# Substitutions in a nanobody designed against an archaeal lipoate–protein ligase

The target is lipoate–protein ligase from Candidatus Bathyarchaeota archaeon.

Target sequence: MERSADYKASGGKLVRIRLTEEAGHIRSVRITGDFFLIPEESVGKLEKMLEDTPLREQEIRLLVNRFYSATQAQGAGVTPDDFVKALLATREV

Starting nanobody, numbered sequentially along the chain: QVQLVETGGGLVQPGGSLRLSCTASGFTVSTQKMTWYRQAPGKQRELVAVILKGEPNGNYTDSVRGRFTISRDNTKNMVYLQMNSLKPEDTAVYYCNVPSKDSWGQGTQVTVSS

Here is the predicted structure of the unmutated complex.
């Protein structure tokens, strides 16, 4: 099943999620938008970390927070919570 | 056929330690995300720890962070959960899971009580 969301972060940036989901689990995900992350390549690591993750807040929040701590990622106009909410917004079909 | 078997549960006093083991067959644990969940009576199954493909370090929920360690032994095709400083609220059935296969073990009971 394909799911998507366009989520407006509180800082005004767009976070766009496109994912495939099977039996309640993320199989693949693409995260795009007009936010800026440093290091720039880090969003790819988050996409890979989310593979085979239940599409549920507990698991998603754990991995997003781990992503920030492991990569020392810094975002302009986007927070860890914005990514969590964007990912969960894909469930509202 | 994919199988997961949890062992190592038991009764332990508060402050004690246990090591849970998960024996996997039908797939190789080193190539998979592996997860521990737990379920206390009357509660929903909750996440405990996850170890990602190719990474030596685990990720933990706040309730167990600093006390529990998830690890794997690729030569034995096993996943472990080392549980230290156990509390009564850790009492639950603990389940090993391979999310990519949507496969679960039967669980092992951990009881923390004086």
């Amino acid at each position: 099943m394909e799911r998507s969301a366009d989520y407006k972060a509180s800082g005004g940036k767009l976070v766009r999620i496109r994912l495939t989901e099977e039996a309640g689990h993320i199989r693949s995900v693409r995260i795009t938008g007009d936010f800026f992350l440093i290091p720039e390549e880090s969003v790819g690591k988050l996409e890979k970390m989310l593979e085979d993750t239940p599409l549920r807040e507990q698991e998603i929040r754990l991995l997003v927070n781990r992503f920030y701590s492991a990569t020392q990622a810094q975002g302009a106009g986007v927070t860890p919570d914005d990514f969590v909410k964007a990912l969960l917004a894909t469930r509202e079909v | 056929q994919v199988q997961l078997v949890e062992t190592g549960g038991g009764l332990v006093q508060p402050g004690g330690s246990l090591r849970l083991s998960c024996t996997a067959s039908g797939f190789t644990v080193s190539t998979q995300k592996m997860t521990w969940y737990r379920q206390a009576p009357g509660k929903q199954r909750e996440l405990v720890a996850v170890i990602l493909k190719g990474e030596p370090n685990g990720n933990y929920t706040d309730s167990v962070r600093g006390r529990f360690t998830i690890s794997r032994d690729n030569t034995k095709n096993m996943v472990y959960l080392q549980m230290n400083s156990l509390k009564p609220e850790d009492t639950a059935v603990y389940y090993c899971n391979v999310p990519s296969k949507d496969s679960w073990g039967q669980g092992t009971q951990v009881t923390v009580s004086s």

All structures and outcomes described here are computational predictions, and none has been tested experimentally.

## 1. K33→L + E55→D + N59→D

With K33→L + E55→D + N59→D, predicted binding is far weaker than for the starting design, which remains the current lead. Binder K33, in CDR1, donates hydrogen bonds to target T53 and the backbone of target M49 and E51, which a leucine side chain cannot do. In CDR2, N59 lies against target L62 and R66 and hydrogen bonds to the latter, while E55 has no stable partner. The variant cannot be placed reliably on the target. Loss of the lysine's bonds is a plausible cause, although the three effects cannot be separated.

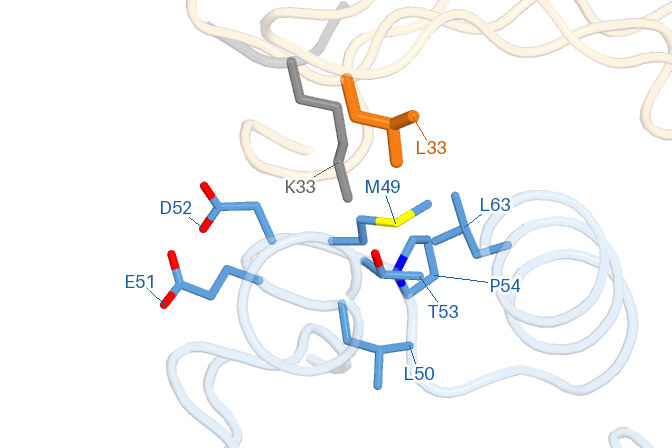
K33→L is shown with the old side chain in gray, the new one in orange and target residues, including M49, E51 and T53, in blue. These views use one predicted model apiece and draw its polar contacts as dashes; the text counts only contacts that most of the models share.

## 2. P99→K

The CDR3 substitution P99→K is predicted to be strongly deleterious. The proline rests against target D52, and although a lysine might seem a good partner for that acid, no dependable binding mode emerges. The rigid ring may matter more for loop shape than a complementary charge would for attraction.

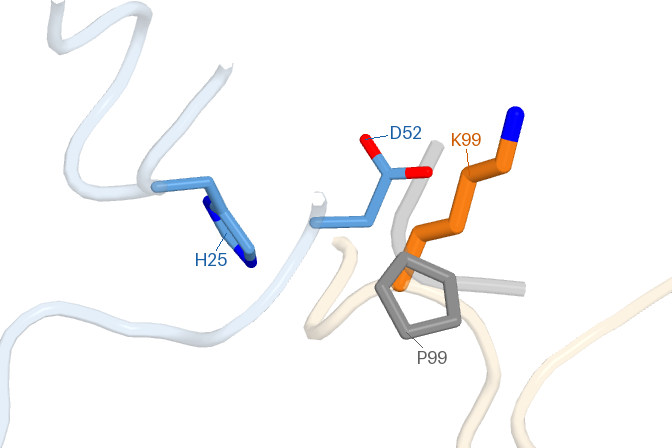
P99→K is shown beside target H25 and D52.

## 3. N59→F

The design carrying N59→F in CDR2 is predicted to bind worse. Phenylalanine stays against target R66 and reaches target K45 and M49, but gives up the hydrogen bond to R66 and the contact with target L62. The ring may be too large for the place that asparagine occupies on this helix.

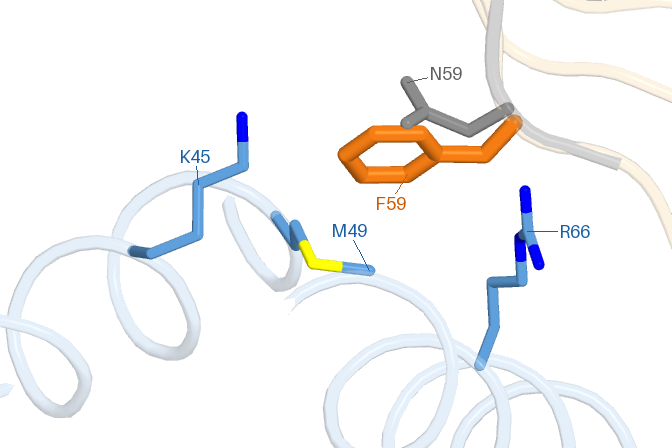
N59→F is shown with target K45, M49 and R66, with the old binder superimposed on the new pose.

## 4. P99→A + S100→G + D102→A

Together, P99→A + S100→G + D102→A are expected to reduce affinity sharply. In the lead's CDR3, P99 and S100 both contact target D52, while D102 only grazes target A23 and H25. With all three trimmed, the binder's placement becomes uncertain. A more flexible loop with less contact surface could explain this, but no single substitution can be blamed.

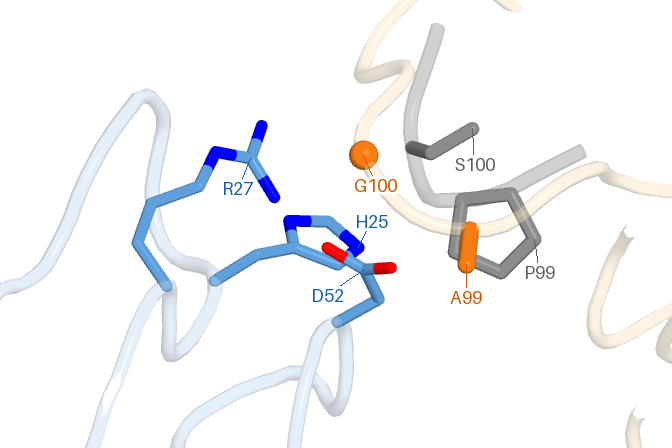
P99→A and S100→G are shown near target H25, R27 and D52.

## 5. D102→R

Reversing a CDR3 charge with D102→R weakens predicted binding. Where aspartate made only marginal contact, arginine forms a salt bridge with target E22 and leans on target A23. Elsewhere, binder E55 gains a salt bridge with target R66, but binder L52 loses target M49. The new ion pairs apparently do not compensate for the lost hydrophobic contact, perhaps because exposed salt bridges contribute little.

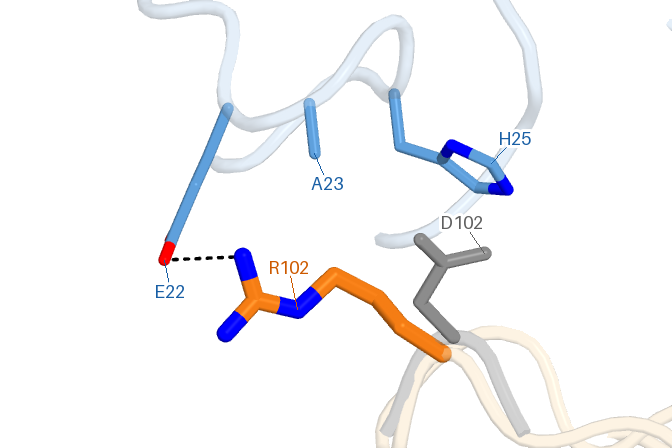
D102→R is shown with target E22, A23 and H25.

## 6. D102→L

D102→L is expected to enhance affinity, and this design becomes the current lead. Leucine settles against target A23 and H25, which aspartate hardly reached. An alanine methyl group and a histidine ring offer surfaces that suit a nonpolar side chain, and leucine probably covers them without the cost of stripping water from a charge.

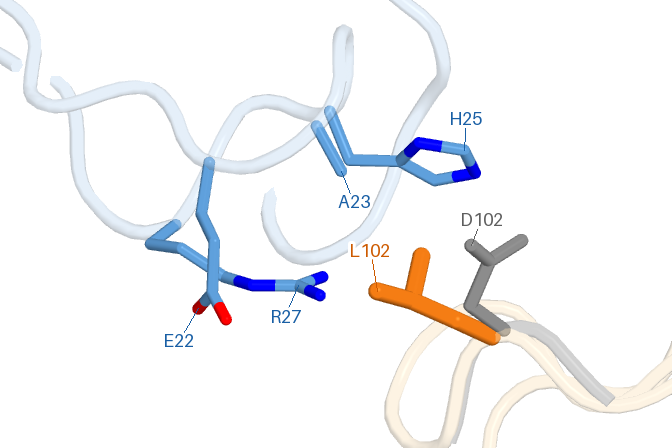
D102→L is shown with target E22, A23, H25 and R27.

## 7. V50→I + G54→N + N59→V

Predicted binding is stronger with V50→I + G54→N + N59→V, and all three CDR2 substitutions join L102 in the current lead. Binder V50 only skimmed target L62 and L63, whereas the longer isoleucine makes firm contact with L63. Binder V59 keeps the contacts with target L62 and R66 without asparagine's hydrogen bond. Binder position 54 has no consistent partner before or after. Better nonpolar coverage of the helix's leucines is a reasonable explanation, though the gain belongs to the combination.

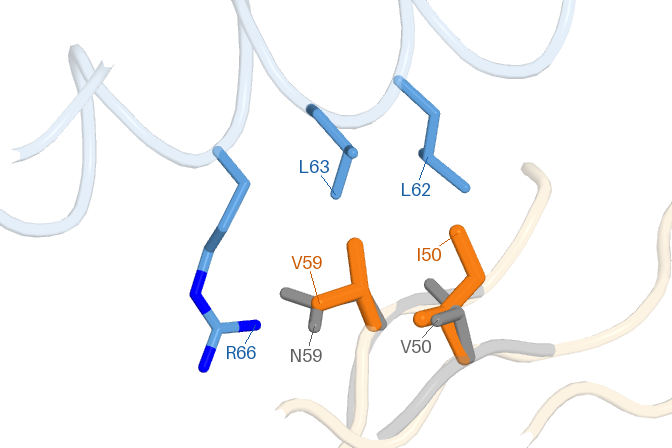
N59→V and V50→I are shown against target L62, L63 and R66.

## 8. P99→T

P99→T is inferior to the current lead by the score. In that lead, the proline contacts target D52 and its backbone hydrogen bonds to target R27. Threonine instead bonds to the backbone of target D52 and touches target H25 and P54. These replacement contacts seem insufficient, consistent with a role for proline in shaping CDR3.

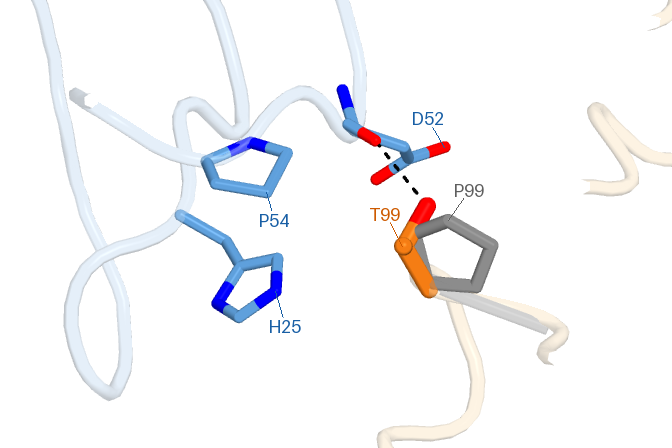
P99→T is shown with target H25, D52 and P54.

## 9. L52→F + G58→N + V59→T

The CDR2 combination L52→F + G58→N + V59→T is predicted to be deleterious. Binder F52 still meets target M49, and binder T59 still meets target L62 and R66. However, the backbone hydrogen bond from binder position 58 to target R66 gives way to a glancing contact. Binder L47 and S100 also lose their packing against target Q58 and D52, respectively. Such scattered losses suggest a shift in how the binder sits, with no one substitution clearly responsible.

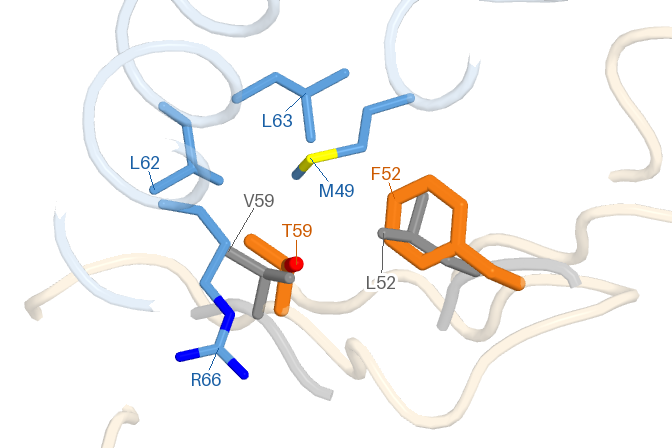
V59→T and L52→F are shown with target M49, L62, L63 and R66.

## 10. L52→I

L52→I is predicted to be about neutral and is not carried forward. Isoleucine preserves the contact with target M49 and adds target L63. Hydrogen bonds appear between binder Y37 and target R56 and between the binder N57 backbone and target R66, while the binder L47 backbone loses its bond to target Q58. The site seems to tolerate an aliphatic residue of the same size, with gains and losses roughly balanced.

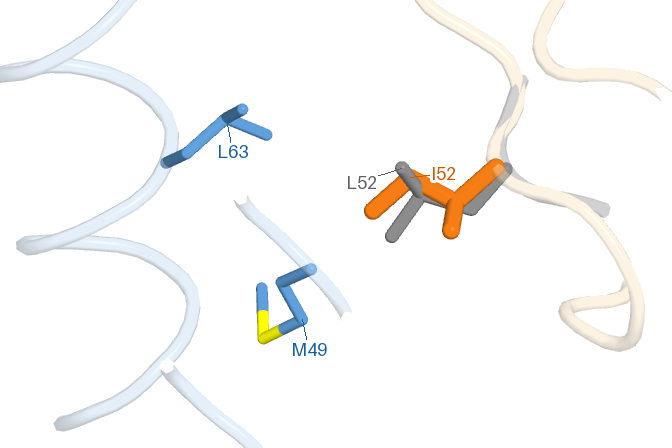
L52→I is shown beside target M49 and L63.

## 11. S100→Y

Introducing S100→Y in CDR3 is expected to reduce affinity. Tyrosine lies against target D52 as serine did, and its backbone gains a hydrogen bond to target R27. The contacts do not explain the decline.

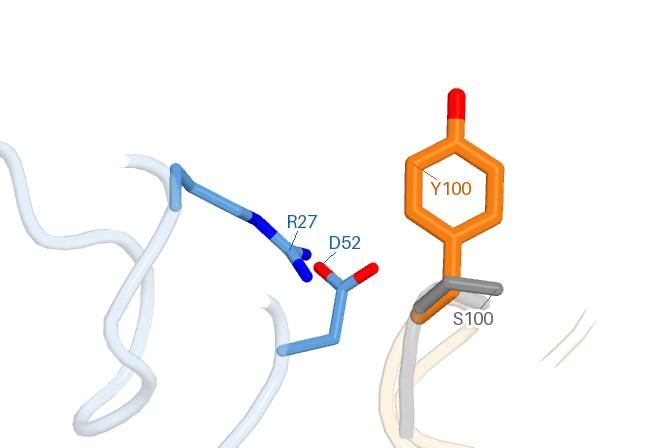
S100→Y is shown with target R27 and D52.

## 12. K33→R + L52→Y + L102→Y

The design with K33→R + L52→Y + L102→Y is predicted to bind far worse. Binder R33 keeps the hydrogen bond to target T53 but lacks lysine's bonds to the backbone of target M49 and E51. Binder Y52 only brushes target M49 and L63, and binder I50 and S100 lose their hold on target L63 and D52, respectively. Binder Y102 retains target A23 and H25 and adds contact with target E22, including a hydrogen bond to its backbone. The larger side chains may together prevent close seating around target M49.

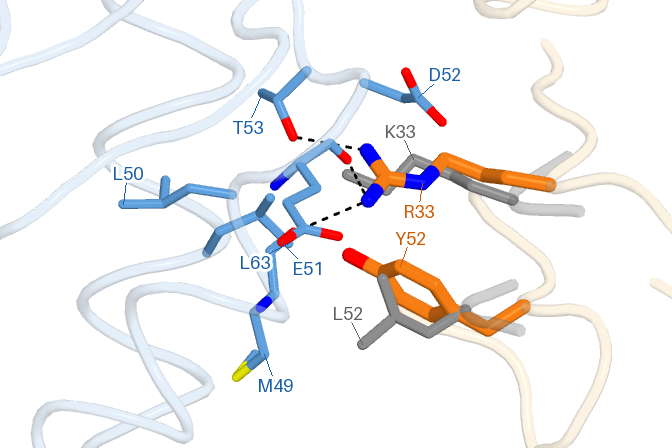
K33→R and L52→Y are shown with target residues including M49, E51, T53 and L63.

## 13. L52→F

On its own, L52→F gives weaker predicted binding. Phenylalanine retains target M49 and reaches target L63, but binder I50 loses its own contact with that leucine. Binder K33 exchanges its bond to the target M49 backbone for one to the target D52 backbone, and binder L102 gains contact with target E22. The ring appears to disturb its neighbors, and it may also have contributed to the decline in design 9.

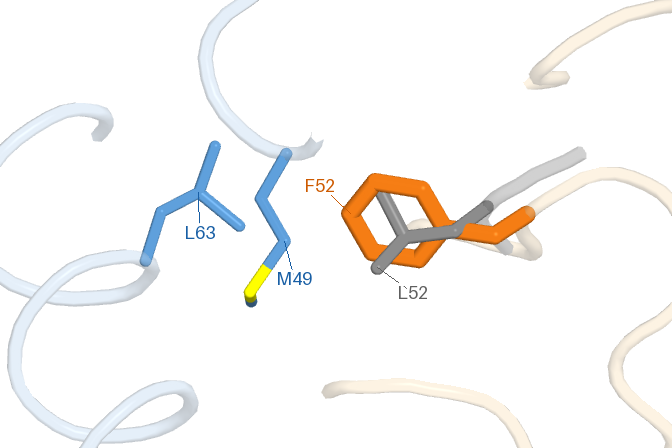
L52→F is shown beside target M49 and L63.

## 14. P99→M + S100→L + L102→Q

A large loss of affinity is expected from P99→M + S100→L + L102→Q. Binder residue 99 leaves target R27 and D52 for target T53, P54 and E59. Binder L100 stays on target D52, and the backbones of both new residues bond to target H25. Binder Q102 keeps target H25 but trades target A23 for P54 and a hydrogen bond to R56. In CDR2, I50 gains target L62 while L52 loses target M49. The pattern suggests that CDR3 has slid into a less favorable position.

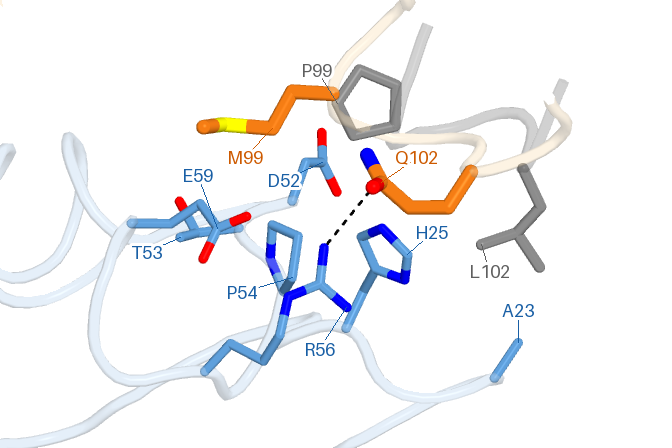
P99→M and L102→Q are shown with target residues including A23, H25, D52, P54 and R56.

## 15. S100→T

S100→T makes predicted binding much weaker. Unlike serine, which sits against target D52, threonine finds no lasting contact. Binder L102 also loses target A23 and H25, and framework Y37 no longer rests against target E59. Threonine adds only a methyl group, but branching next to the backbone may alter the loop enough to unseat other contacts.

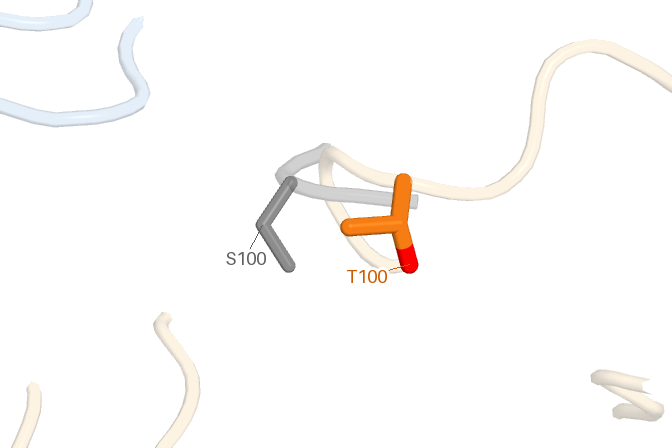
S100→T is shown with the old binder superimposed on the new pose and no target residue near enough to draw.

## 16. I50→T + K53→N + N57→S

By the score, I50→T + K53→N + N57→S is inferior to the current lead. Binder T50 makes only faint contact with target L62 and L63, where isoleucine sat firmly on L63. Binder position 53 loses a marginal contact with target E51, while position 57 turns a light touch on target R66 into a hydrogen bond. Reduced hydrophobic packing may outweigh that bond, although the substitutions are not tested separately.

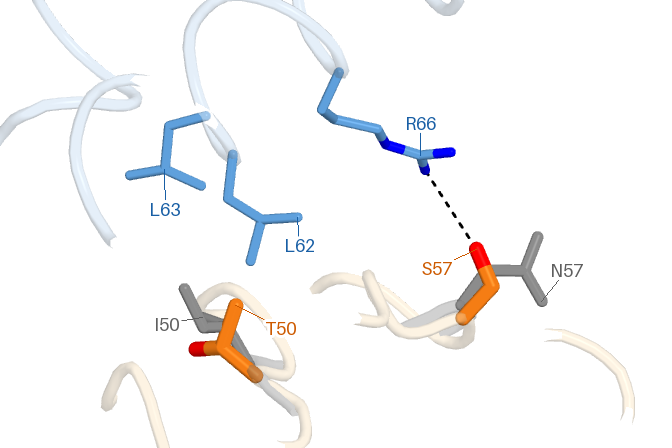
I50→T and N57→S are shown with target L62, L63 and R66.

## 17. G58→E

G58→E in CDR2 is predicted to be beneficial and is retained. Glutamate keeps glycine's backbone hydrogen bond to target R66, and no salt bridge is seen for its side chain. The new contacts come from binder P56, which now nestles against target M49, R66 and A70. The benefit may therefore be indirect, with a less flexible residue favoring a loop shape that brings the proline onto the target's helices.

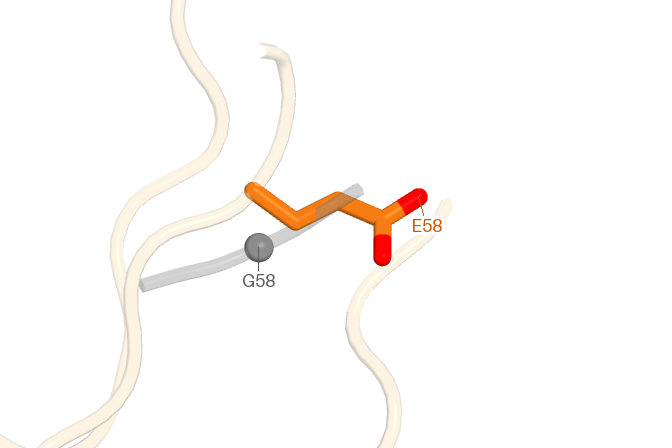
G58→E is shown with no target residue close enough to be drawn.

## The resulting design and what the target favors

Design 17 is the best overall and is predicted to bind far better than the starting nanobody, with a confidently modelled interface. It carries V50→I + G54→N + G58→E + N59→V + D102→L.

Final sequence: QVQLVETGGGLVQPGGSLRLSCTASGFTVSTQKMTWYRQAPGKQRELVAIILKNEPNEVYTDSVRGRFTISRDNTKNMVYLQMNSLKPEDTAVYYCNVPSKLSWGQGTQVTVSS

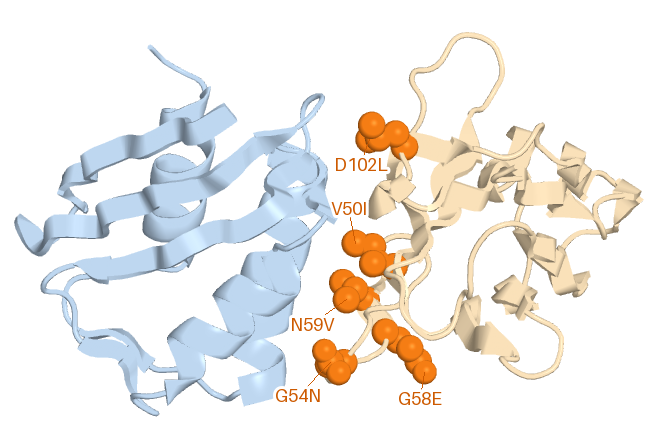
The whole final complex is shown with the target in pale blue, the binder in pale orange and the side chains that differ from the start as orange spheres.

The predictions favor moderately sized nonpolar side chains over the target's helical patch of M49, L62, L63, R66 and A70. The binder supplies these through I50, P56, V59 and leucine or isoleucine at 52, with glutamate preferred to glycine at 58. At target A23 and H25, binder position 102 does better with leucine than with either charged residue tried.

Polar contacts complete the modelled interface. Binder K33 bonds to target T53 and the backbone of target M49 and E51, binder K53 pairs with target E51, and the backbones of binder E55 and E58 bond to target K45 and R66, respectively. In the framework, Y37 engages target E59, and L47 covers target Q58, E59 and L62.

The predictions also favor keeping proline at binder position 99 and serine at 100, both against target D52, since every design that replaces either fares worse. They argue against phenylalanine at binder positions 52 and 59 and, on evidence from combined substitutions only, against replacing K33 or making position 50 polar. An added salt bridge or hydrogen bond is generally not favored when it comes at the cost of existing nonpolar packing.